# Substitutions in a minibinder against cytochrome c-556

The starting design was a 91-residue helical minibinder that lay against cytochrome c-556 from an unclassified Marinobacterium, mainly through its first two helices.

Target sequence: MNRKISIITIGLLAMIGLSDLGYQHYTQETDGKYFREWHSLRTDSFKEVRRNFSPLDDMAKERISFQPELIKKYSANLAKATQPLPSQFEPKAPWGDANASIWSEGSEFQSMMAEFVATTEQLSEETPDDLKRFQDTLHTLRNQCIECHKKYKD

Starting sequence: DDLSEDELFDDFMENLVLDIDFENFDPEEDSPEANVAKQRMRYRIREYLIRLLSKRRGGGPAARAAAEAEVNQITDEEYQQMIKFLTKLAQ

Structure prediction before any mutation:
Amino acid sequence: MNRKISIITIGLLAMIGLSDLGYQHYTQETDGKYFREWHSLRTDSFKEVRRNFSPLDDMAKERISFQPELIKKYSANLAKATQPLPSQFEPKAPWGDANASIWSEGSEFQSMMAEFVATTEQLSEETPDDLKRFQDTLHTLRNQCIECHKKYKD
Amino acid sequence: DDLSEDELFDDFMENLVLDIDFENFDPEEDSPEANVAKQRMRYRIREYLIRLLSKRRGGGPAARAAAEAEVNQITDEEYQQMIKFLTKLAQ
Repeated sequence: MNRKISIITIGLLAMIGLSDLGYQHYTQETDGKYFREWHSLRTDSFKEVRRNFSPLDDMAKERISFQPELIKKYSANLAKATQPLPSQFEPKAPWGDANASIWSEGSEFQSMMAEFVATTEQLSEETPDDLKRFQDTLHTLRNQCIECHKKYKD
Repeated sequence: DDLSEDELFDDFMENLVLDIDFENFDPEEDSPEANVAKQRMRYRIREYLIRLLSKRRGGGPAARAAAEAEVNQITDEEYQQMIKFLTKLAQ
């Protein structure tokens, strides 16, 4: 008996619809609906920020190996993606999930955004080649995202 | 977690599409960027399967440990097949 394909493997492929019958059924049920929903998510106004923050965060959380050369690349792209964000929120107008308190008297939004942008610029300019220092920076960035979202995102 | 199996898969795919740059991803490419994307997909596939199998075993720490043991037997070739399939769904 050939043991290259295990029962576990066959079960997992069936669960994600990689068998011929499962694949055909799944693609018909989800083709129009899931595809359209996924494309909508990819046009999120913070698309480029997330696309460059996510691999950095995966390395900081040790979900994947620490790779300093790629960290430099993603950090540079992240800084570039964040630079226009302060000006995008200057007009008082509906914008994604942002709530109106962004423009209220006493709002800290612009100062929090400036701090976030500055942190991404510092990360790009002085990219750590040490995991601990990198993790500290990503912890700061992650907390900046969380605190801003708590106050200004619905 | 009380999500249904359909909700677990939807949550997995939504986050995968948001996290992975599928517009510029080729699962057959051997480059640092493509290999990192494959590693990031592998991590998410693994976590999804552990959650799914743990739920089917009734949940809890023992169920999760058993699910992890099953998922750890998945080969690199099997992950590559799942990555290729998910990439087609996302593109």

Every structure and binding outcome here was computed, and none was measured.

Binder helix 1 and the following loop presented D19, D21 and E23 to the target's basic K47, R50 and R51. On helix 2, R40 and R44 paired with target D58, Y43 rested on target R63, and P32, E33 and V36 met target L70. Other contacts reached the target's N-terminal region. Each trial was compared with the working design, the best obtained up to that point.

## 1. Y43E

In the predictions, Y43E seemed highly unfavorable to binding. Y43 had packed against target R63, and the variant had no reliable pose. Although glutamate complements arginine in charge, it probably could not replace the broad packing surface of the ring.

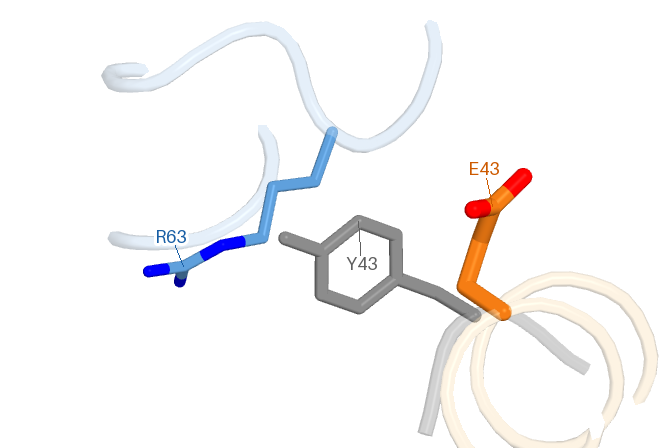
Y43E beside target R63, with the old side chain gray, the new one orange and the target residue blue. Throughout, dashed lines are the polar contacts of just the one model drawn; the text counts only contacts that most of the models share.

## 2. V36M

With V36M, predicted binding improved, and the substitution was kept. Valine had reached only target L70, whereas methionine, in a shifted pose, also met target P55, I64 and Y74. Its longer, flexible side chain apparently fitted this largely nonpolar patch better.

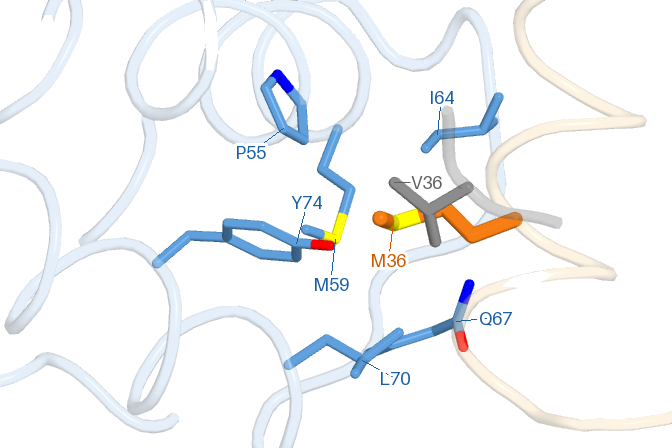
V36M among target P55, M59, I64, Q67, L70 and Y74.

## 3. E5Q/E14D/Y43N

The expected effect of E5Q/E14D/Y43N was much weaker binding. Position 5 stayed unengaged, D14 gained a hydrogen bond to target W38, and N43 traded packing on target R63 for a hydrogen bond to its backbone. The binder moved, and M36 left target P55. Losing the tyrosine ring may again have been costly, though that change was not isolated here.

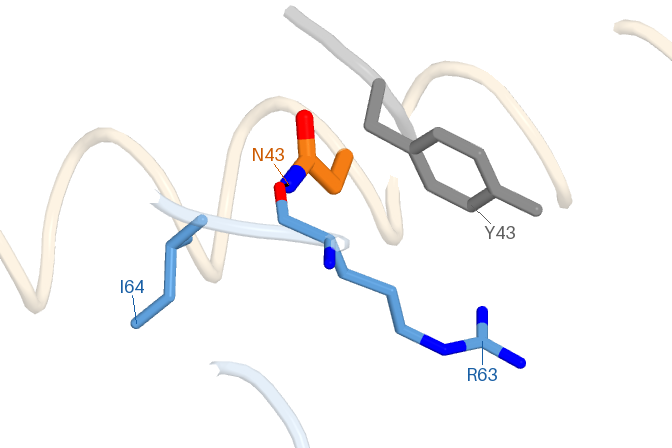
Y43N beside target R63 and I64.

## 4. E14M/D19L

Modelled in the working design, E14M/D19L appeared strongly unfavorable to binding, and no dependable pose emerged. E14 had lacked a stable partner, but D19 had formed a salt bridge with target R50 and a hydrogen bond to target S54. A leucine side chain can make neither, so D19L was the likelier cause.

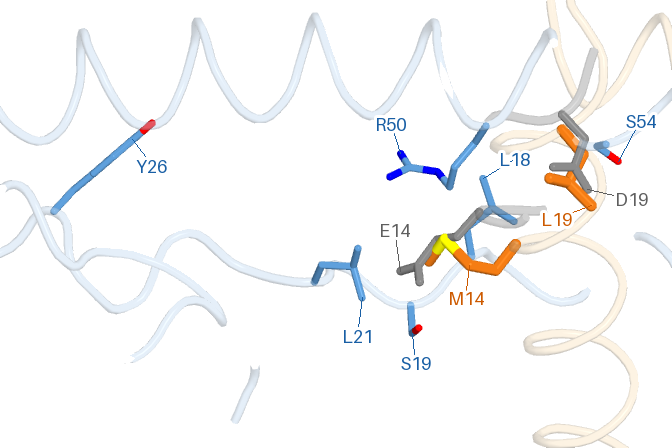
D19L and E14M with target L18, S19, L21, Y26, R50 and S54.

## 5. R56E

With R56E, computed binding held steady, and the working design was unchanged. R56 had only grazed target I10, and glutamate found no lasting contact, suggesting that charge mattered little at this peripheral position.

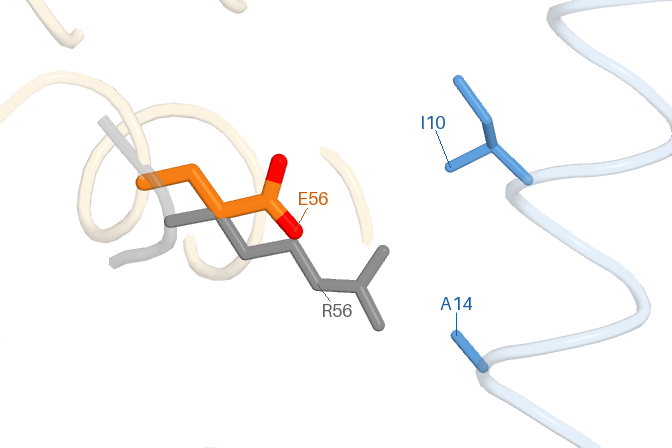
R56E near target I10 and A14.

## 6. P32N/L49I

The predicted effect of P32N/L49I was weaker binding. Position 32 brushed target L70 before and after, position 49 remained disengaged, and binder R40 lost its packing on target S54. These small differences did not clearly explain the decline, although proline may have steadied the start of helix 2.

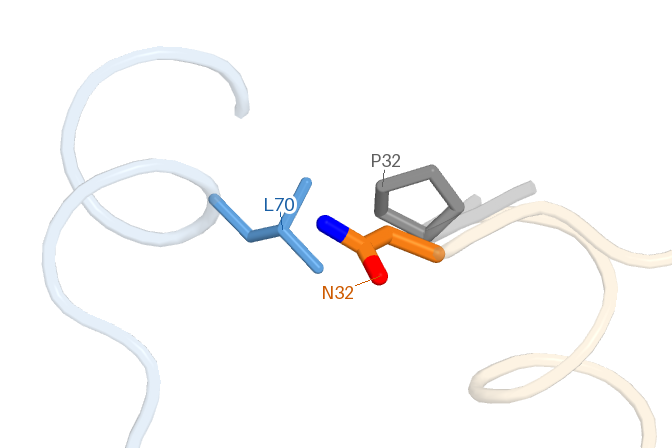
P32N beside target L70.

## 7. L18Y/P32Y

L18Y/P32Y seemed very unfavorable to predicted binding. Y18 added target K47 to the existing contact with target R50, while Y32 packed against target Q67 and L70 and hydrogen-bonded to Q67. However, the pose shifted, separating M36 from target P55 and removing R40's packing on target S54. The bulky rings may have gained local contacts at the expense of helix 2's fit.

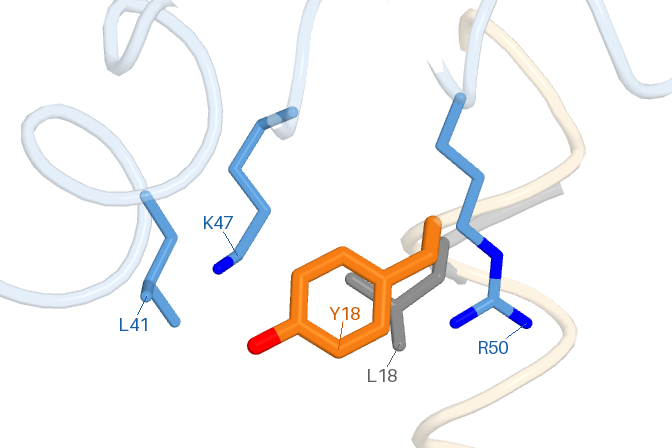
L18Y with target L41, K47 and R50.

## 8. E5F/I20Y/Q73Y

With E5F/I20Y/Q73Y, modelled binding weakened sharply. F5 and Y73, at previously unengaged positions, skimmed target L18 and R3, respectively. Y20 made a backbone hydrogen bond to target R51, which isoleucine had touched lightly. The contacts did not account for so large a loss.

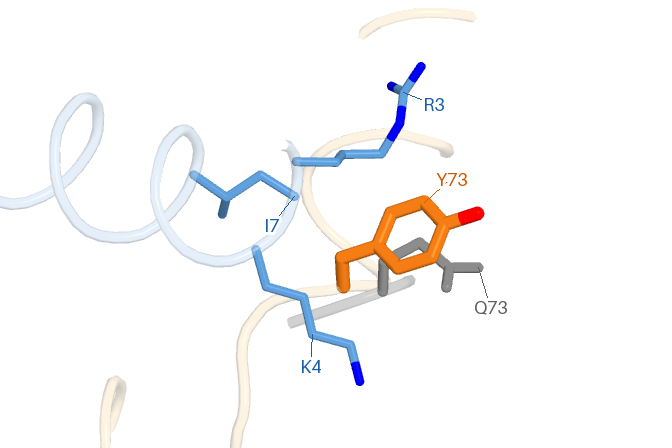
Q73Y near target R3, K4 and I7.

## 9. L3M

L3M was expected to make binding neither stronger nor weaker, and it was not retained. Neither side chain engaged the target consistently. In an altered pose, binder F9 met target L13 and binder E78 formed a salt bridge with target R3, without evident benefit.

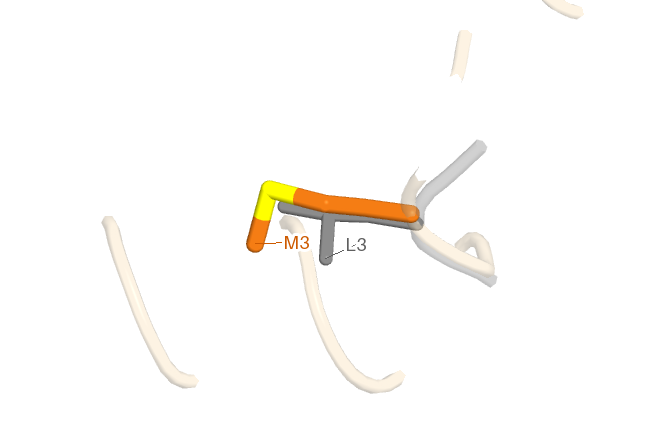
L3M, with the old binder laid onto the new pose and no target residue near enough to draw.

## 10. R40L/R44S

In the working design, R40L/R44S appeared highly unfavorable to computed binding, and the binder could not be placed with confidence. Both arginines had hydrogen-bonded to target S54 and paired with target D58, and R40 had also packed along target P55 and I64. The shorter replacements could supply neither salt bridge and probably offered less packing, but their separate effects were unresolved.

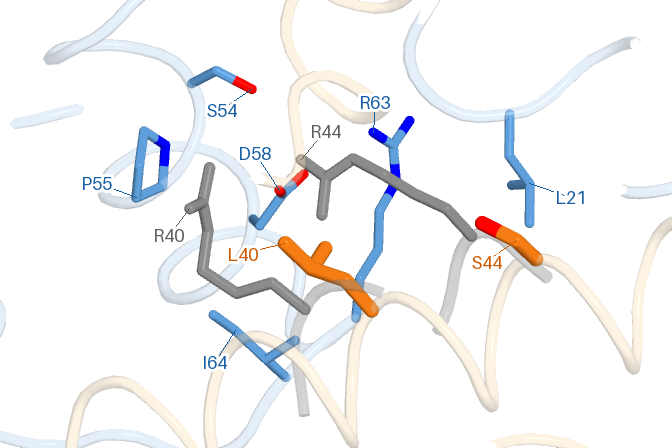
R40L and R44S with target L21, S54, P55, D58, R63 and I64.

## 11. E5D/E14Q

With E5D/E14Q, predicted binding stayed about level, and neither substitution was kept. Despite a shift in pose, position 5 still had no regular partner, and Q14 gained only a glancing contact with target W38. Both positions seemed tolerant of conservative changes.

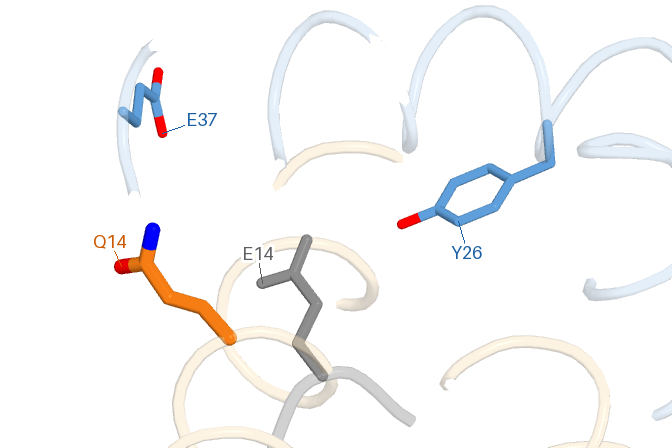
E14Q near target Y26 and E37.

## 12. M36Y/E78Y

The computed effect of M36Y/E78Y was far weaker binding, with no trustworthy pose. M36 had nestled among target P55, I64, L70 and Y74, while E78 had rested on target I8. A rigid ring may not have fitted where methionine could bend, although E78Y could also have contributed.

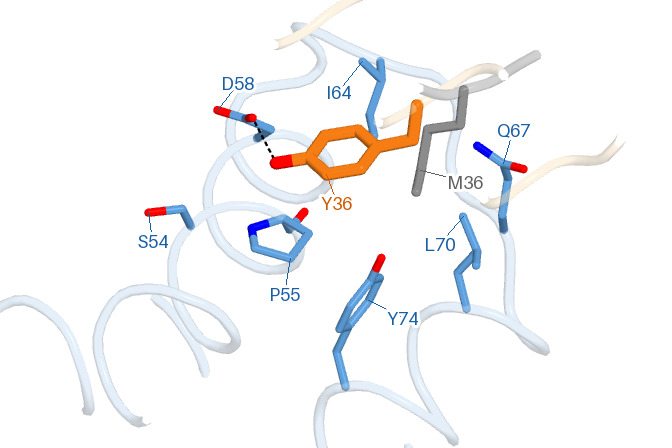
M36Y among target S54, P55, D58, I64, Q67, L70 and Y74.

## 13. E14K/R40M/Q80M

E14K/R40M/Q80M seemed favorable to predicted binding, and all three substitutions entered the working design. M40 gave up arginine's salt bridge and hydrogen bond but preserved its packing on target S54, P55, D58 and I64. Positions 14 and 80 made no persistent contact before or after.

As the pose adjusted, binder Q39 gained hydrogen bonds to the side chain and backbone of target S65, M36 exchanged target I64 for M59, and R44 lost its hydrogen bond to target S54. Packing thus appeared more important than charge at position 40, though no single substitution could be credited.

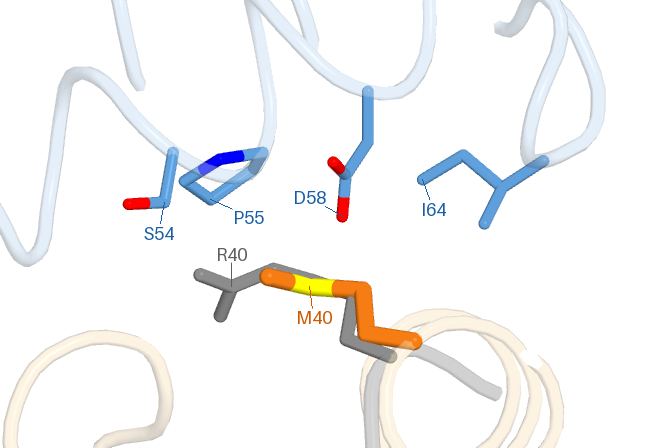
R40M against target S54, P55, D58 and I64.

## 14. S31T/F85Y

With S31T/F85Y, modelled binding improved, and both substitutions were carried forward. The pose shifted, but neither position held a steady target contact in either design, so the contacts left the gain unexplained.

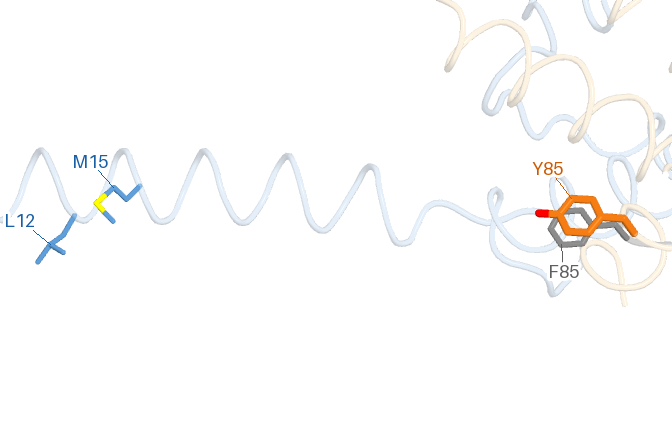
F85Y near target L12 and M15.

## 15. D19N/Q39M/M40L

The predicted effect of D19N/Q39M/M40L was much weaker binding, and no convincing pose was found. D19N removed the charge that had paired with target R50, and Q39M removed the amide suited to hydrogen bonding with target S65. M40L placed a shorter, branched side chain where methionine had met target S54, P55 and I64. Any of these could have contributed.

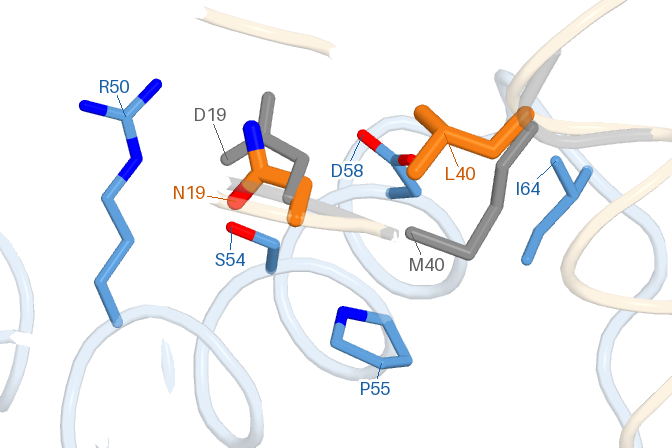
M40L and D19N, laid onto the earlier design's pose, with target R50, S54, P55, D58 and I64.

## The final design and the target's preferences

The best design came from trial 14 and carried E14K/S31T/V36M/R40M/Q80M/F85Y. It was predicted to bind far better than the starting design, with a confidently modelled interface.

Final sequence: DDLSEDELFDDFMKNLVLDIDFENFDPEEDTPEANMAKQMMRYRIREYLIRLLSKRRGGGPAARAAAEAEVNQITDEEYMQMIKYLTKLAQ

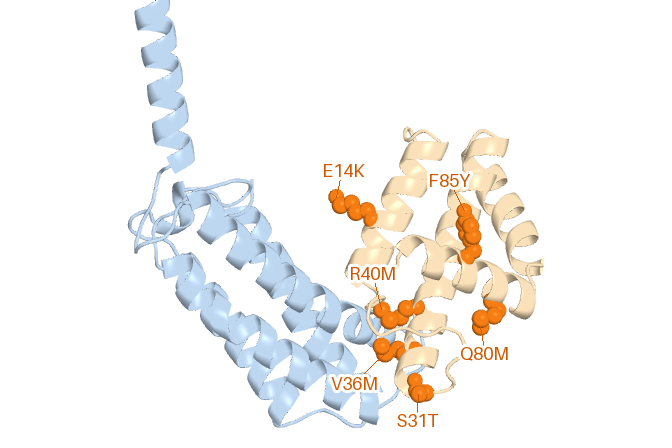
The final complex, with the target pale blue, the binder pale orange and side chains that differ from the start as orange spheres.

The predictions favored acidic residues facing the target's basic ones: binder D19 at target R50, D21 at R51, and E33 at K73, although the latter two positions were never varied. On helix 2, they favored flexible nonpolar side chains at positions 36 and 40, where methionines together covered target P55, M59, I64, L70 and Y74. Around these, the preferred interface had an aromatic Y43 on target R63, a polar Q39 at target S65 and a basic R44 at target D58. Only M36 and Y43 were supported by single substitutions.

The predictions disfavored removing the ring at position 43. They also disfavored combinations that neutralized D19, shortened R44, replaced P32, put leucine at 40, or introduced tyrosine at 18, 20 or 36. Additional contacts with the target's N-terminal region brought no evident advantage.